# Tuning a minibinder against a bacterial fructose phosphotransferase

The starting design is a 94-residue minibinder that lays its second and third helices across a mostly helical patch of the target, a bacterial protein-N(pi)-phosphohistidine--D-fructose phosphotransferase. Every structure and binding outcome here comes from computation, not experiment.

Target sequence: MNIVAVTACPTGIAHTYMAAERLEKAARRLGHTIKVETQGAMGIENELSADDIAHADVVILAAGIAVRNRDRFEGMRIVEVPVQDAIKDPERVVAGLGT

Starting design: GRRRFRSGSWAERLFEFLVRQDPDLRSVLERFRRELRRYRRENDGNSPAVRRRIRRIFRAMARQLAEWLREQGLDVEPDDMLAVMAYFLGFDLF

In silico complex, binder last:
């Protein structure tokens, strides 16, 4: 399945990157494609394009705060998790998406 | 003591040890380096205000990584992690 994700933490820089890395590895290990946008202290990195979003089957929001530009995902299947769950148990998060 | 000196040689050895313990660390630092390079290009990287913000970001990253590694049972202080990051990034901040 095609996954897009956002990780966000305004004061936690490392947690944003750790969640992104862990989600990417877990998704690929489970046979999915994934792109993760980070929203952190240095702004938005690896920003999801309109094309990325249009081809996505599901959106994972792994954030400790409100995600910027959330309206991009209107009408999509959204799975929201605490950023700590993406770090500590990324396989459960991804497997929980189903098929 | 001598173990508290954070030379470049010591920082390199610590980096290699930490990456062996948690390979995700290298990828996290690579992502941070790319974001830092982009941030410096999009802002006036020579500006005193931007340099101060980058130093705060750098220190915050070191503290959070040290905390993360300590949660995994590795005895890493924020200053140790700061030295590892300075080694890995090649002083891109200056």
């Amino acid at each position: 399945m095609n996954i897009v994700a956002v990780t966000a933490c305004p004061t936690g820089i490392a947690h944003t990157y750790m969640a992104a890395e862990r989600l990417e590895k877990a998704a690929r290990r489970l046979g999915h494609t994934i792109k993760v946008e980070t929203q952190g202290a240095m702004g938005i990195e690896n920003e999801l394009s309109a094309d990325d979003i249009a081809h996505a089957d599901v959106v994972i929001l792994a954030a400790g705060i409100a995600v910027r530009n959330r309206d991009r995902f209107e009408g999509m299947r959204i799975v929201e998790v605490p950023v700590q769950d993406a770090i500590k148990d990324p396989e459960r998060v991804v497997a929980g998406l189903g098929t | 003591g001598r173990r508290r000196f954070r030379s470049g040689s010591w920082a390199e050895r610590l980096f290699e040890f930490l990456v062996r313990q948690d390979p995700d660390l290298r990828s996290v630092l690579e992502r941070f380096r790319r974001e830092l390079r982009r941030y410096r290009r999009e802002n006036d990287g020579n500006s005193p205000a931007v340099r101060r913000r980058i130093r705060r970001i750098f220190r915050a990253m070191a503290r959070q990584l040290a905390e993360w590694l300590r949660e995994q049972g590795l005895d890493v202080e924020p200053d140790d992690m700061l030295a590892v990051m300075a080694y890995f990034l090649g002083f891109d901040l200056f």

In the middle of the interface, binder V28, F32, I57, M61 and L65 cover target I13, A14, Y17, M18 and M42. Along helix 2, binder D24, R31 and R38 form salt bridges with the target. On helix 3, binder Q64 hydrogen-bonds to the backbone where the target's T11 loop runs into a helix.

Substitutions always refer to the binder. Each design is built on and compared with the working design, meaning the best so far.

## D24W and M61F

The predicted verdict on D24W with M61F is reduced binding. Binder D24 forms salt bridges with target R22 and K25, while M61 rests on target I13, A14 and Y17. The aromatic replacements remove a charge and add rigid bulk. Either could be responsible, and the variant has no reliable pose to inspect.

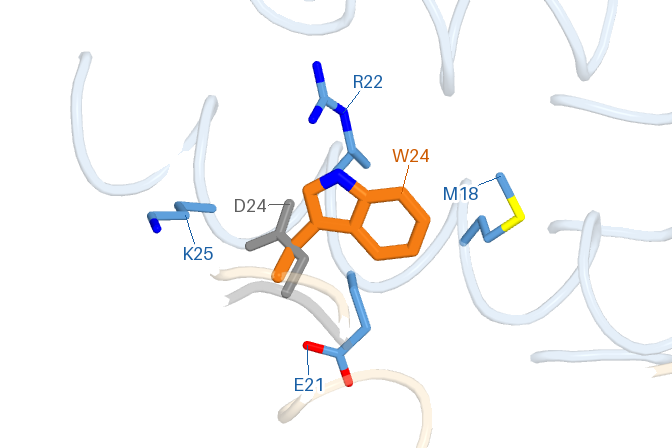
D24W is shown with target M18, E21, R22 and K25, with the old side chain gray, the new one orange and the target's residues blue. Each close-up shows one of several predicted models, with close polar atoms joined by dashes; some don't hold up in repeat predictions, and the text doesn't count them.

## D24W, R53I and I57Y

Modelled engagement of the target wanes with D24W, R53I and I57Y. Besides losing the aspartate, the binder gives up R53's hydrogen bond to the backbone of target A41 and puts a larger ring where I57 meets target I13, A41 and M42. With placement uncertain, the causes can't be separated.

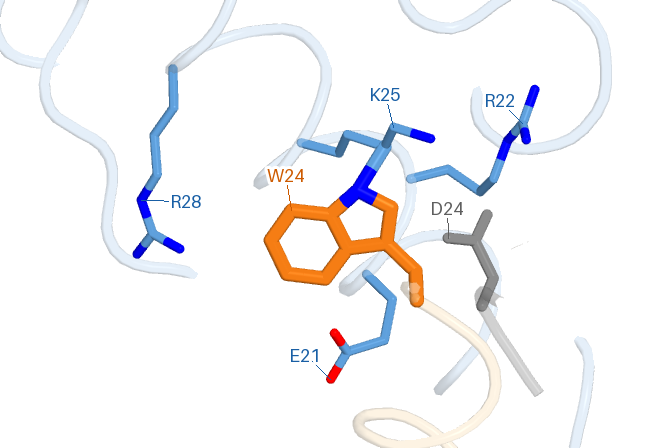
D24W is shown with target E21, R22, K25 and R28.

## R31N and L36S

With R31N and L36S, predicted binding deteriorates. Binder R31 lies against target Y17 and pairs with target E24, and L36 touches target M42. Short polar side chains probably can't reach as far, though no dependable pose confirms this.

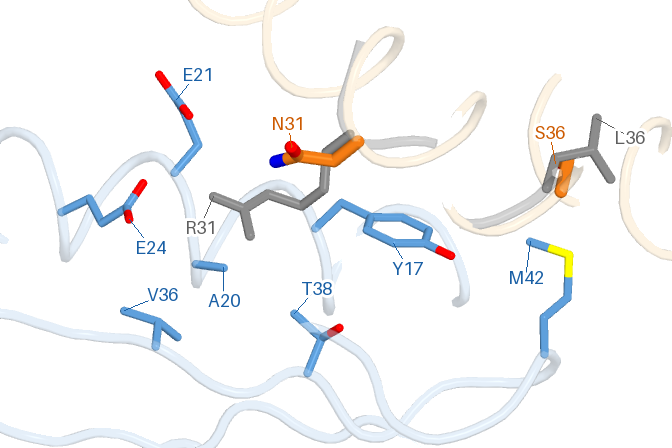
R31N and L36S are shown with target Y17, E21, E24 and M42.

## Q64I

Evaluated alone, Q64I hurts computed binding. Binder Q64 hydrogen-bonds to the backbone of target T11, I13 and A14, which an isoleucine side chain cannot do. The variant finds no convincing pose, suggesting that this exposed backbone needs a polar partner.

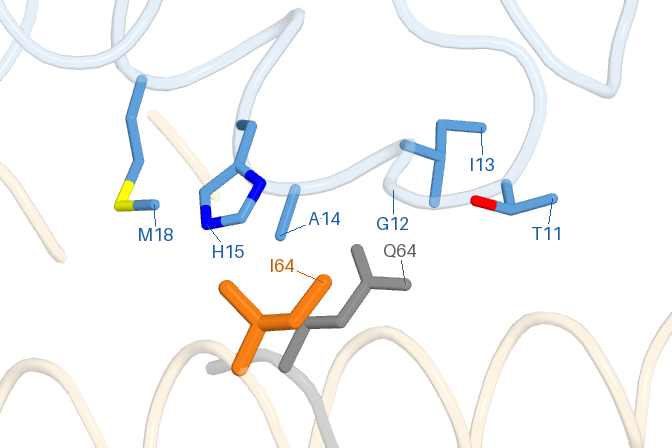
Q64I is shown with target T11, G12, I13 and A14.

## F32L, L36E and Q64L

For F32L, L36E and Q64L, the prediction is reduced binding. The binder loses the ring covering target I13, Y17 and M42, gains a charge beside target M42, and again lacks a polar group at 64. The pose is unresolved, and any of these could contribute.

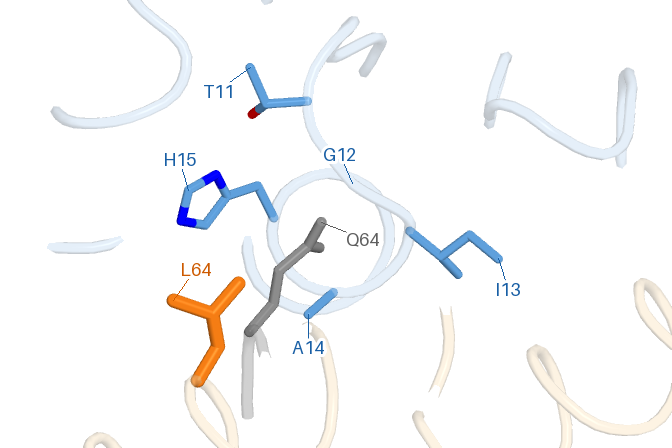
Q64L is shown with target T11, G12, I13 and A14.

## D24P, E35D and I57L

Predicted engagement stays about the same with D24P, E35D and I57L. Binder P24 loses the salt bridges and only grazes target E21. D35 hydrogen-bonds to target Y17 but remains near the like-charged target E45, and L57 keeps target I13 and M42 while losing A41. Gains may offset losses, but D24 is evidently replaceable in this combination. The starting design remains the working design.

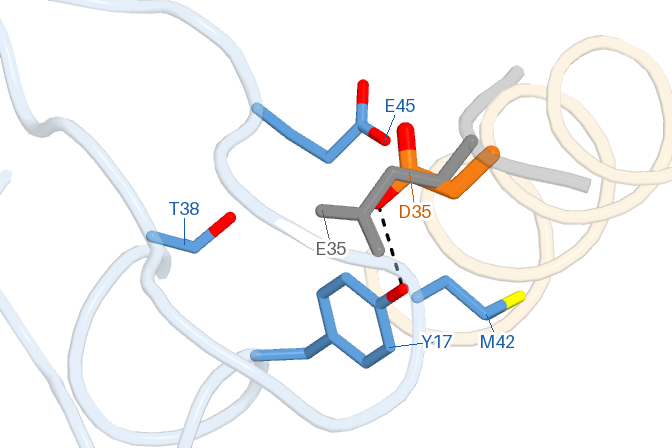
E35D is shown with target Y17, T38, M42 and E45.

## Q64E, W68F and L74V

With Q64E, W68F and L74V, modelled binding improves, and all three are carried forward. Binder E64 keeps the backbone hydrogen bonds to target I13 and A14, dropping the one to T11. A carboxylate suits the start of a helix, where backbone NH groups lack partners. F68 stays on target M18 and trades R22 for I87, while V74 makes no lasting contact. This design can't apportion the credit.

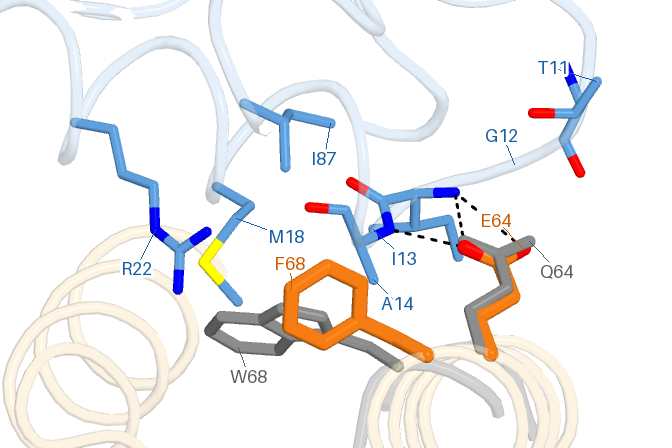
Q64E and W68F are shown with target G12, I13, A14, M18, R22 and I87.

## R31N and E35N

R31N with E35N neither helps nor hurts predicted binding appreciably, so the working design stands. Binder N31 still touches target Y17 but loses the salt bridges to target E21 and E24. N35 removes the like-charge pairing with target E45 and hydrogen-bonds to Y17. The effects plausibly cancel.

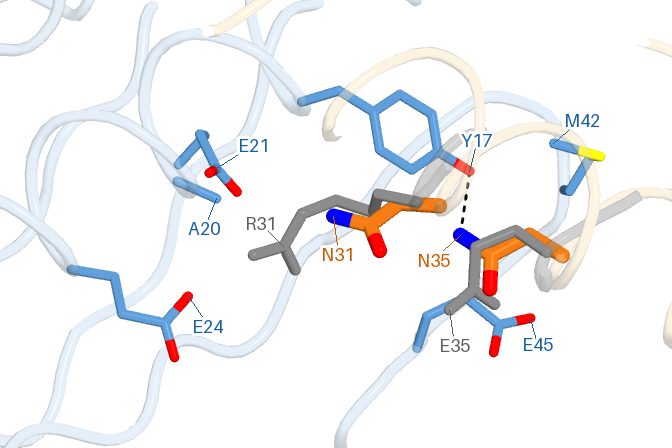
E35N and R31N are shown with target Y17, E21, E24 and E45.

## A60Q and E64R

The computed verdict on A60Q with E64R is sharply reduced binding. Binder A60 only brushes target I13, whereas E64 accepts hydrogen bonds from the target backbone. Arginine is a positively charged donor, poorly matched to a helix start. That makes E64R the likelier culprit, although no trustworthy pose emerges.

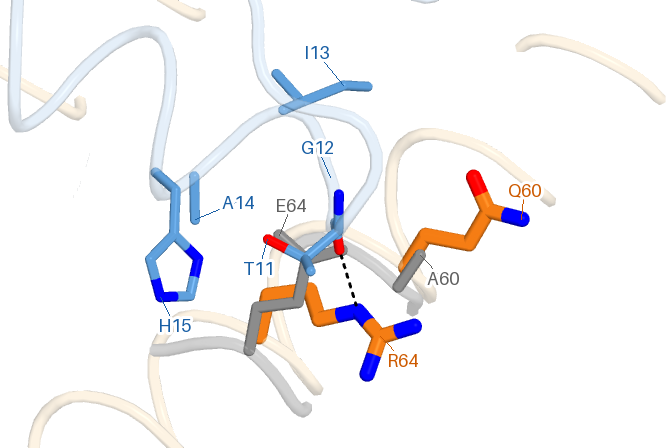
E64R and A60Q are shown with target T11, G12, I13, A14 and H15.

## V28P and I57L

Modelled engagement falls steeply with V28P and I57L, and the binder can't be placed reliably. Binder V28 nestles against target Y17, M18 and E21, and I57 against target I13 and M42. Since I57L was tolerated in an earlier combination, I suspect the proline, which can distort helix 2.

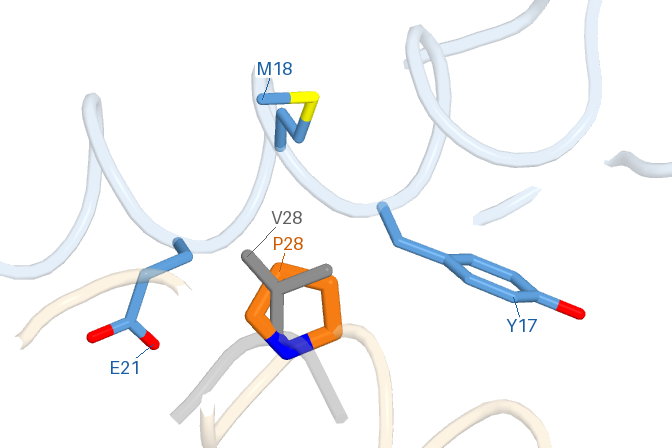
V28P is shown with target Y17, M18 and E21.

## A60Q and L69F

With A60Q and L69F, predicted binding improves, and the pair joins the working design. Where alanine hardly reached the target, binder Q60 hydrogen-bonds to the backbone of target T11 and leans on I13. Binder E64 now also rests against target I13. Position 69 has no steady target contact before or after, so any contribution from it is presumably indirect.

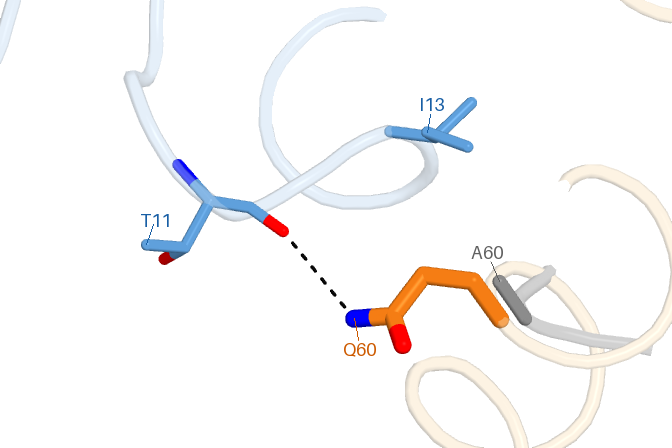
A60Q is shown with target T11 and I13.

## V28K, Y39I and L65Q

Together, V28K, Y39I and L65Q badly hurt computed binding. Binder V28 covers target Y17 and M18, Y39 touches target M42, and L65 sits on target A14. Burying a charge and an amide against nonpolar surface is probably costly, but there is no credible pose to check.

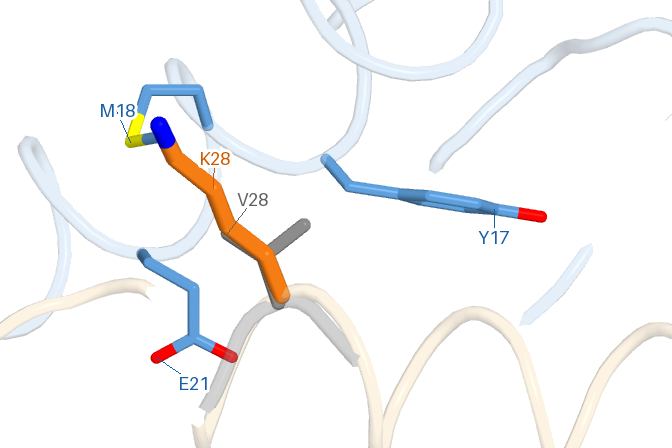
V28K is shown with target Y17, M18 and E21, with the variant laid onto the earlier design's pose.

## E64Q

The predicted verdict on E64Q is reduced binding. Binder Q64 hydrogen-bonds to the backbone of target T11, I13 and A14, but loses glutamate's packing against I13 and A14. Binder R31 also slips off target Y17. This reversion isolates a preference for glutamate, likely because its charge and fit suit the helix start.

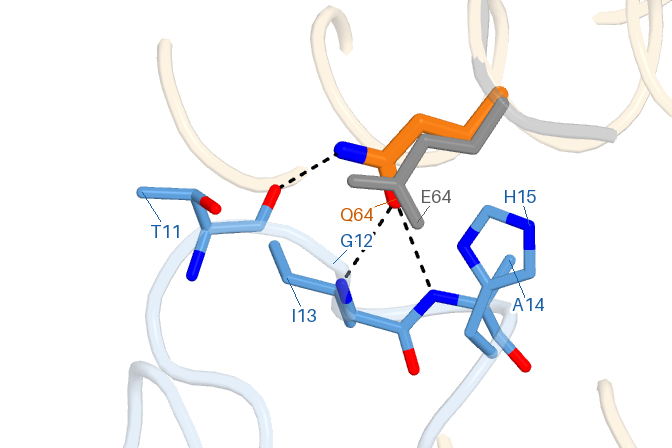
E64Q is shown with target T11, G12, I13, A14 and H15.

## V28H, R31L and L36R

Expected engagement collapses with V28H, R31L and L36R, leaving no well-defined pose. A polar ring replaces the valine on target Y17 and M18, leucine can't form salt bridges with target E21 and E24, and arginine brings charge toward target M42. Those bridges were expendable in an earlier combination, so their loss may not be the main problem.

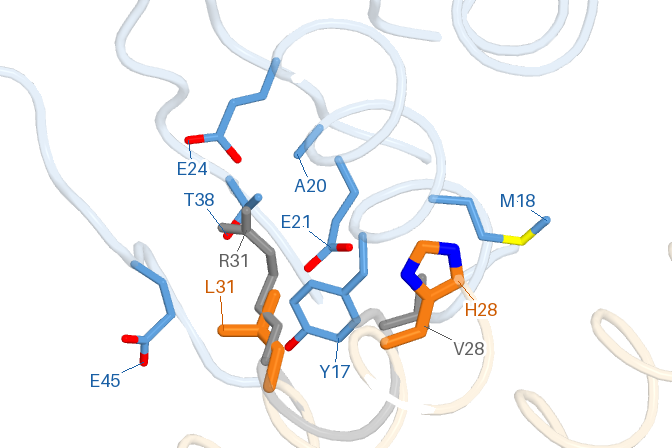
R31L and V28H are shown with target Y17, M18, E21 and E24.

## E35S

With E35S alone, modelled binding improves, and the serine is kept. Binder E35 sat near the negative charge of target E45. S35 removes that repulsion, hydrogen-bonds to target Y17 and touches target M42 and E45. Aspartate and asparagine made the Y17 bond too, in combinations with no net gain, so being small and neutral may matter as well.

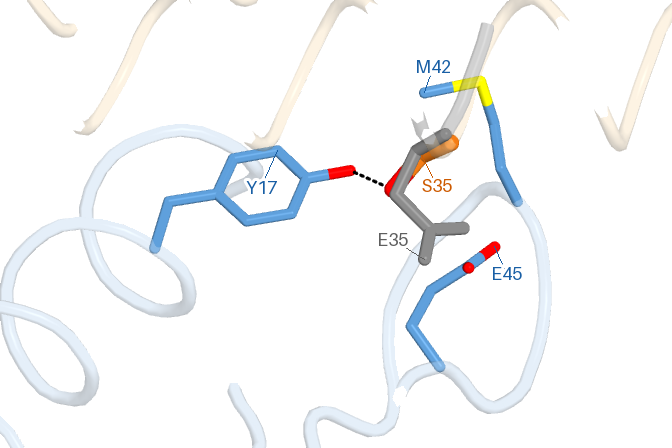
E35S is shown with target Y17, M42 and E45.

## Y39E and E64Y

Y39E with E64Y severely hurts predicted binding. Binder Y39's contact with target M42 gives way to an acid, and a bulky ring replaces the carboxylate tucked against target G12 through H15. The pose is undetermined, but the drop fits the other results at 64.

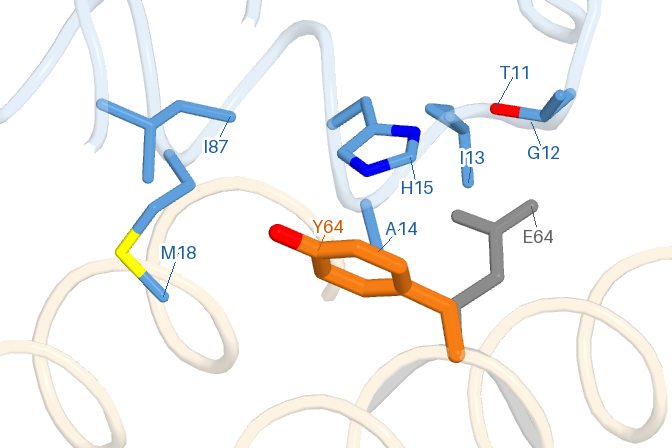
E64Y is shown with target G12, I13, A14 and H15.

## Y39R and Q60M

For Y39R with Q60M, the prediction is improved binding, and both enter the working design. Their own contacts don't explain it: binder R39 only skims target A41 and M42, and M60 gives up the backbone hydrogen bond and barely reaches target T11 and A41. A small shift in seating may be responsible, since binder S35 gains a hydrogen bond to target E45, E64 gains one to the backbone of target H15, and D24 meets target M18.

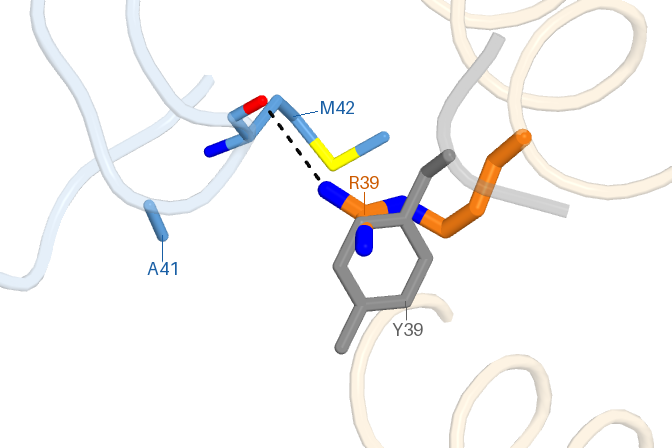
Y39R is shown with target A41 and M42.

## D24T

Computed engagement weakens greatly with D24T. Binder T24 hydrogen-bonds to target R22 but loses the salt bridges to R22 and K25 and the packing on M18 and E21. Hydrogen bonds from binder S27 to target E21 and from E64 to the H15 backbone also disappear. Given the earlier tolerance of D24P, the aspartate's value probably depends on the surrounding interface.

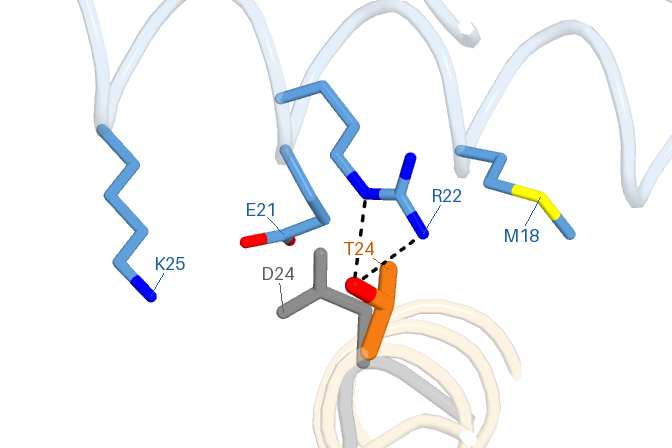
D24T is shown with target M18, E21, R22 and K25.

## D24W

With D24W alone, predicted binding deteriorates sharply. Binder W24 lies against target R22 and K25 without forming salt bridges. Binder S27 loses its hydrogen bond to target E21, and F68 leaves target I87. In this background, bulk apparently can't replace the aspartate's charge and fit.

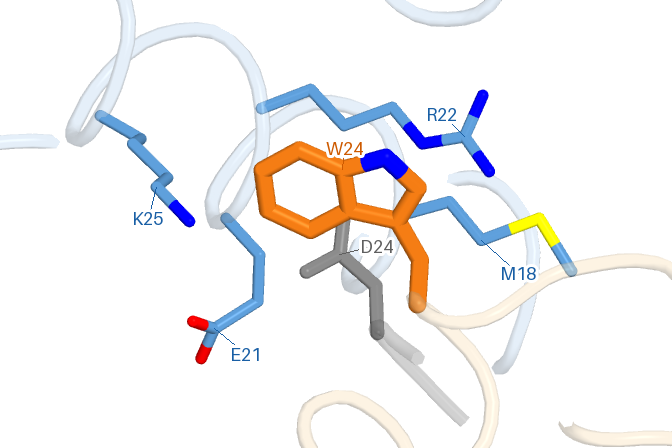
D24W is shown with target M18, E21, R22 and K25.

## What this target wants from a binder

The best design overall carries E35S, Y39R, A60M, Q64E, W68F, L69F and L74V relative to the start. It has a confidently modelled interface and far better predicted binding.

Final design: GRRRFRSGSWAERLFEFLVRQDPDLRSVLERFRRSLRRRRRENDGNSPAVRRRIRRIFRMMARELAEFFREQGVDVEPDDMLAVMAYFLGFDLF

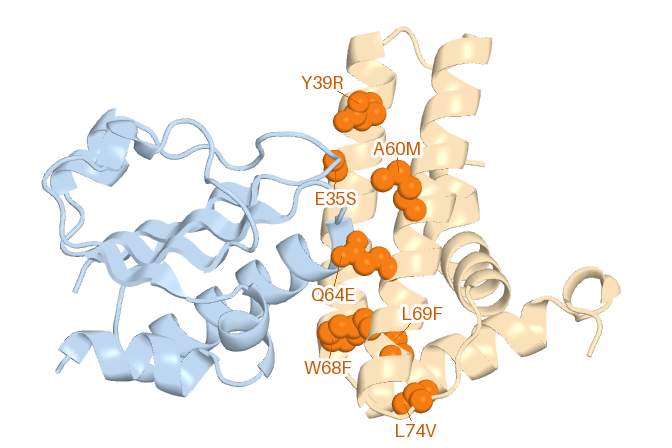
The whole final complex is shown with the target pale blue, the binder pale orange and the side chains that differ from the start as orange spheres.

Single substitutions give the clearest guidance. The predictions favor glutamate at binder 64, capping the target helix at I13, A14 and H15. They favor a small neutral side chain, serine, at 35 between target Y17 and E45. In the final interface, they also favor aspartate at 24, facing target R22 and K25.

The modelled core is nonpolar, with binder V28, F32, I57, M61, L65 and F68 covering target I13, A14, Y17, M18, M42 and I87. Around it, binder D22 pairs with target R22, S27 and R31 with target E21, R31 also with target E24, and R38 with target E45. None of these positions was varied alone, so their individual importance is less certain.

The predictions argue against nonpolar, aromatic or positive side chains at 64, glutamate at 35, and threonine or tryptophan at 24. Judging only from combined substitutions, they also discourage proline, lysine or histidine at 28, and polar or charged replacements for L36 and L65.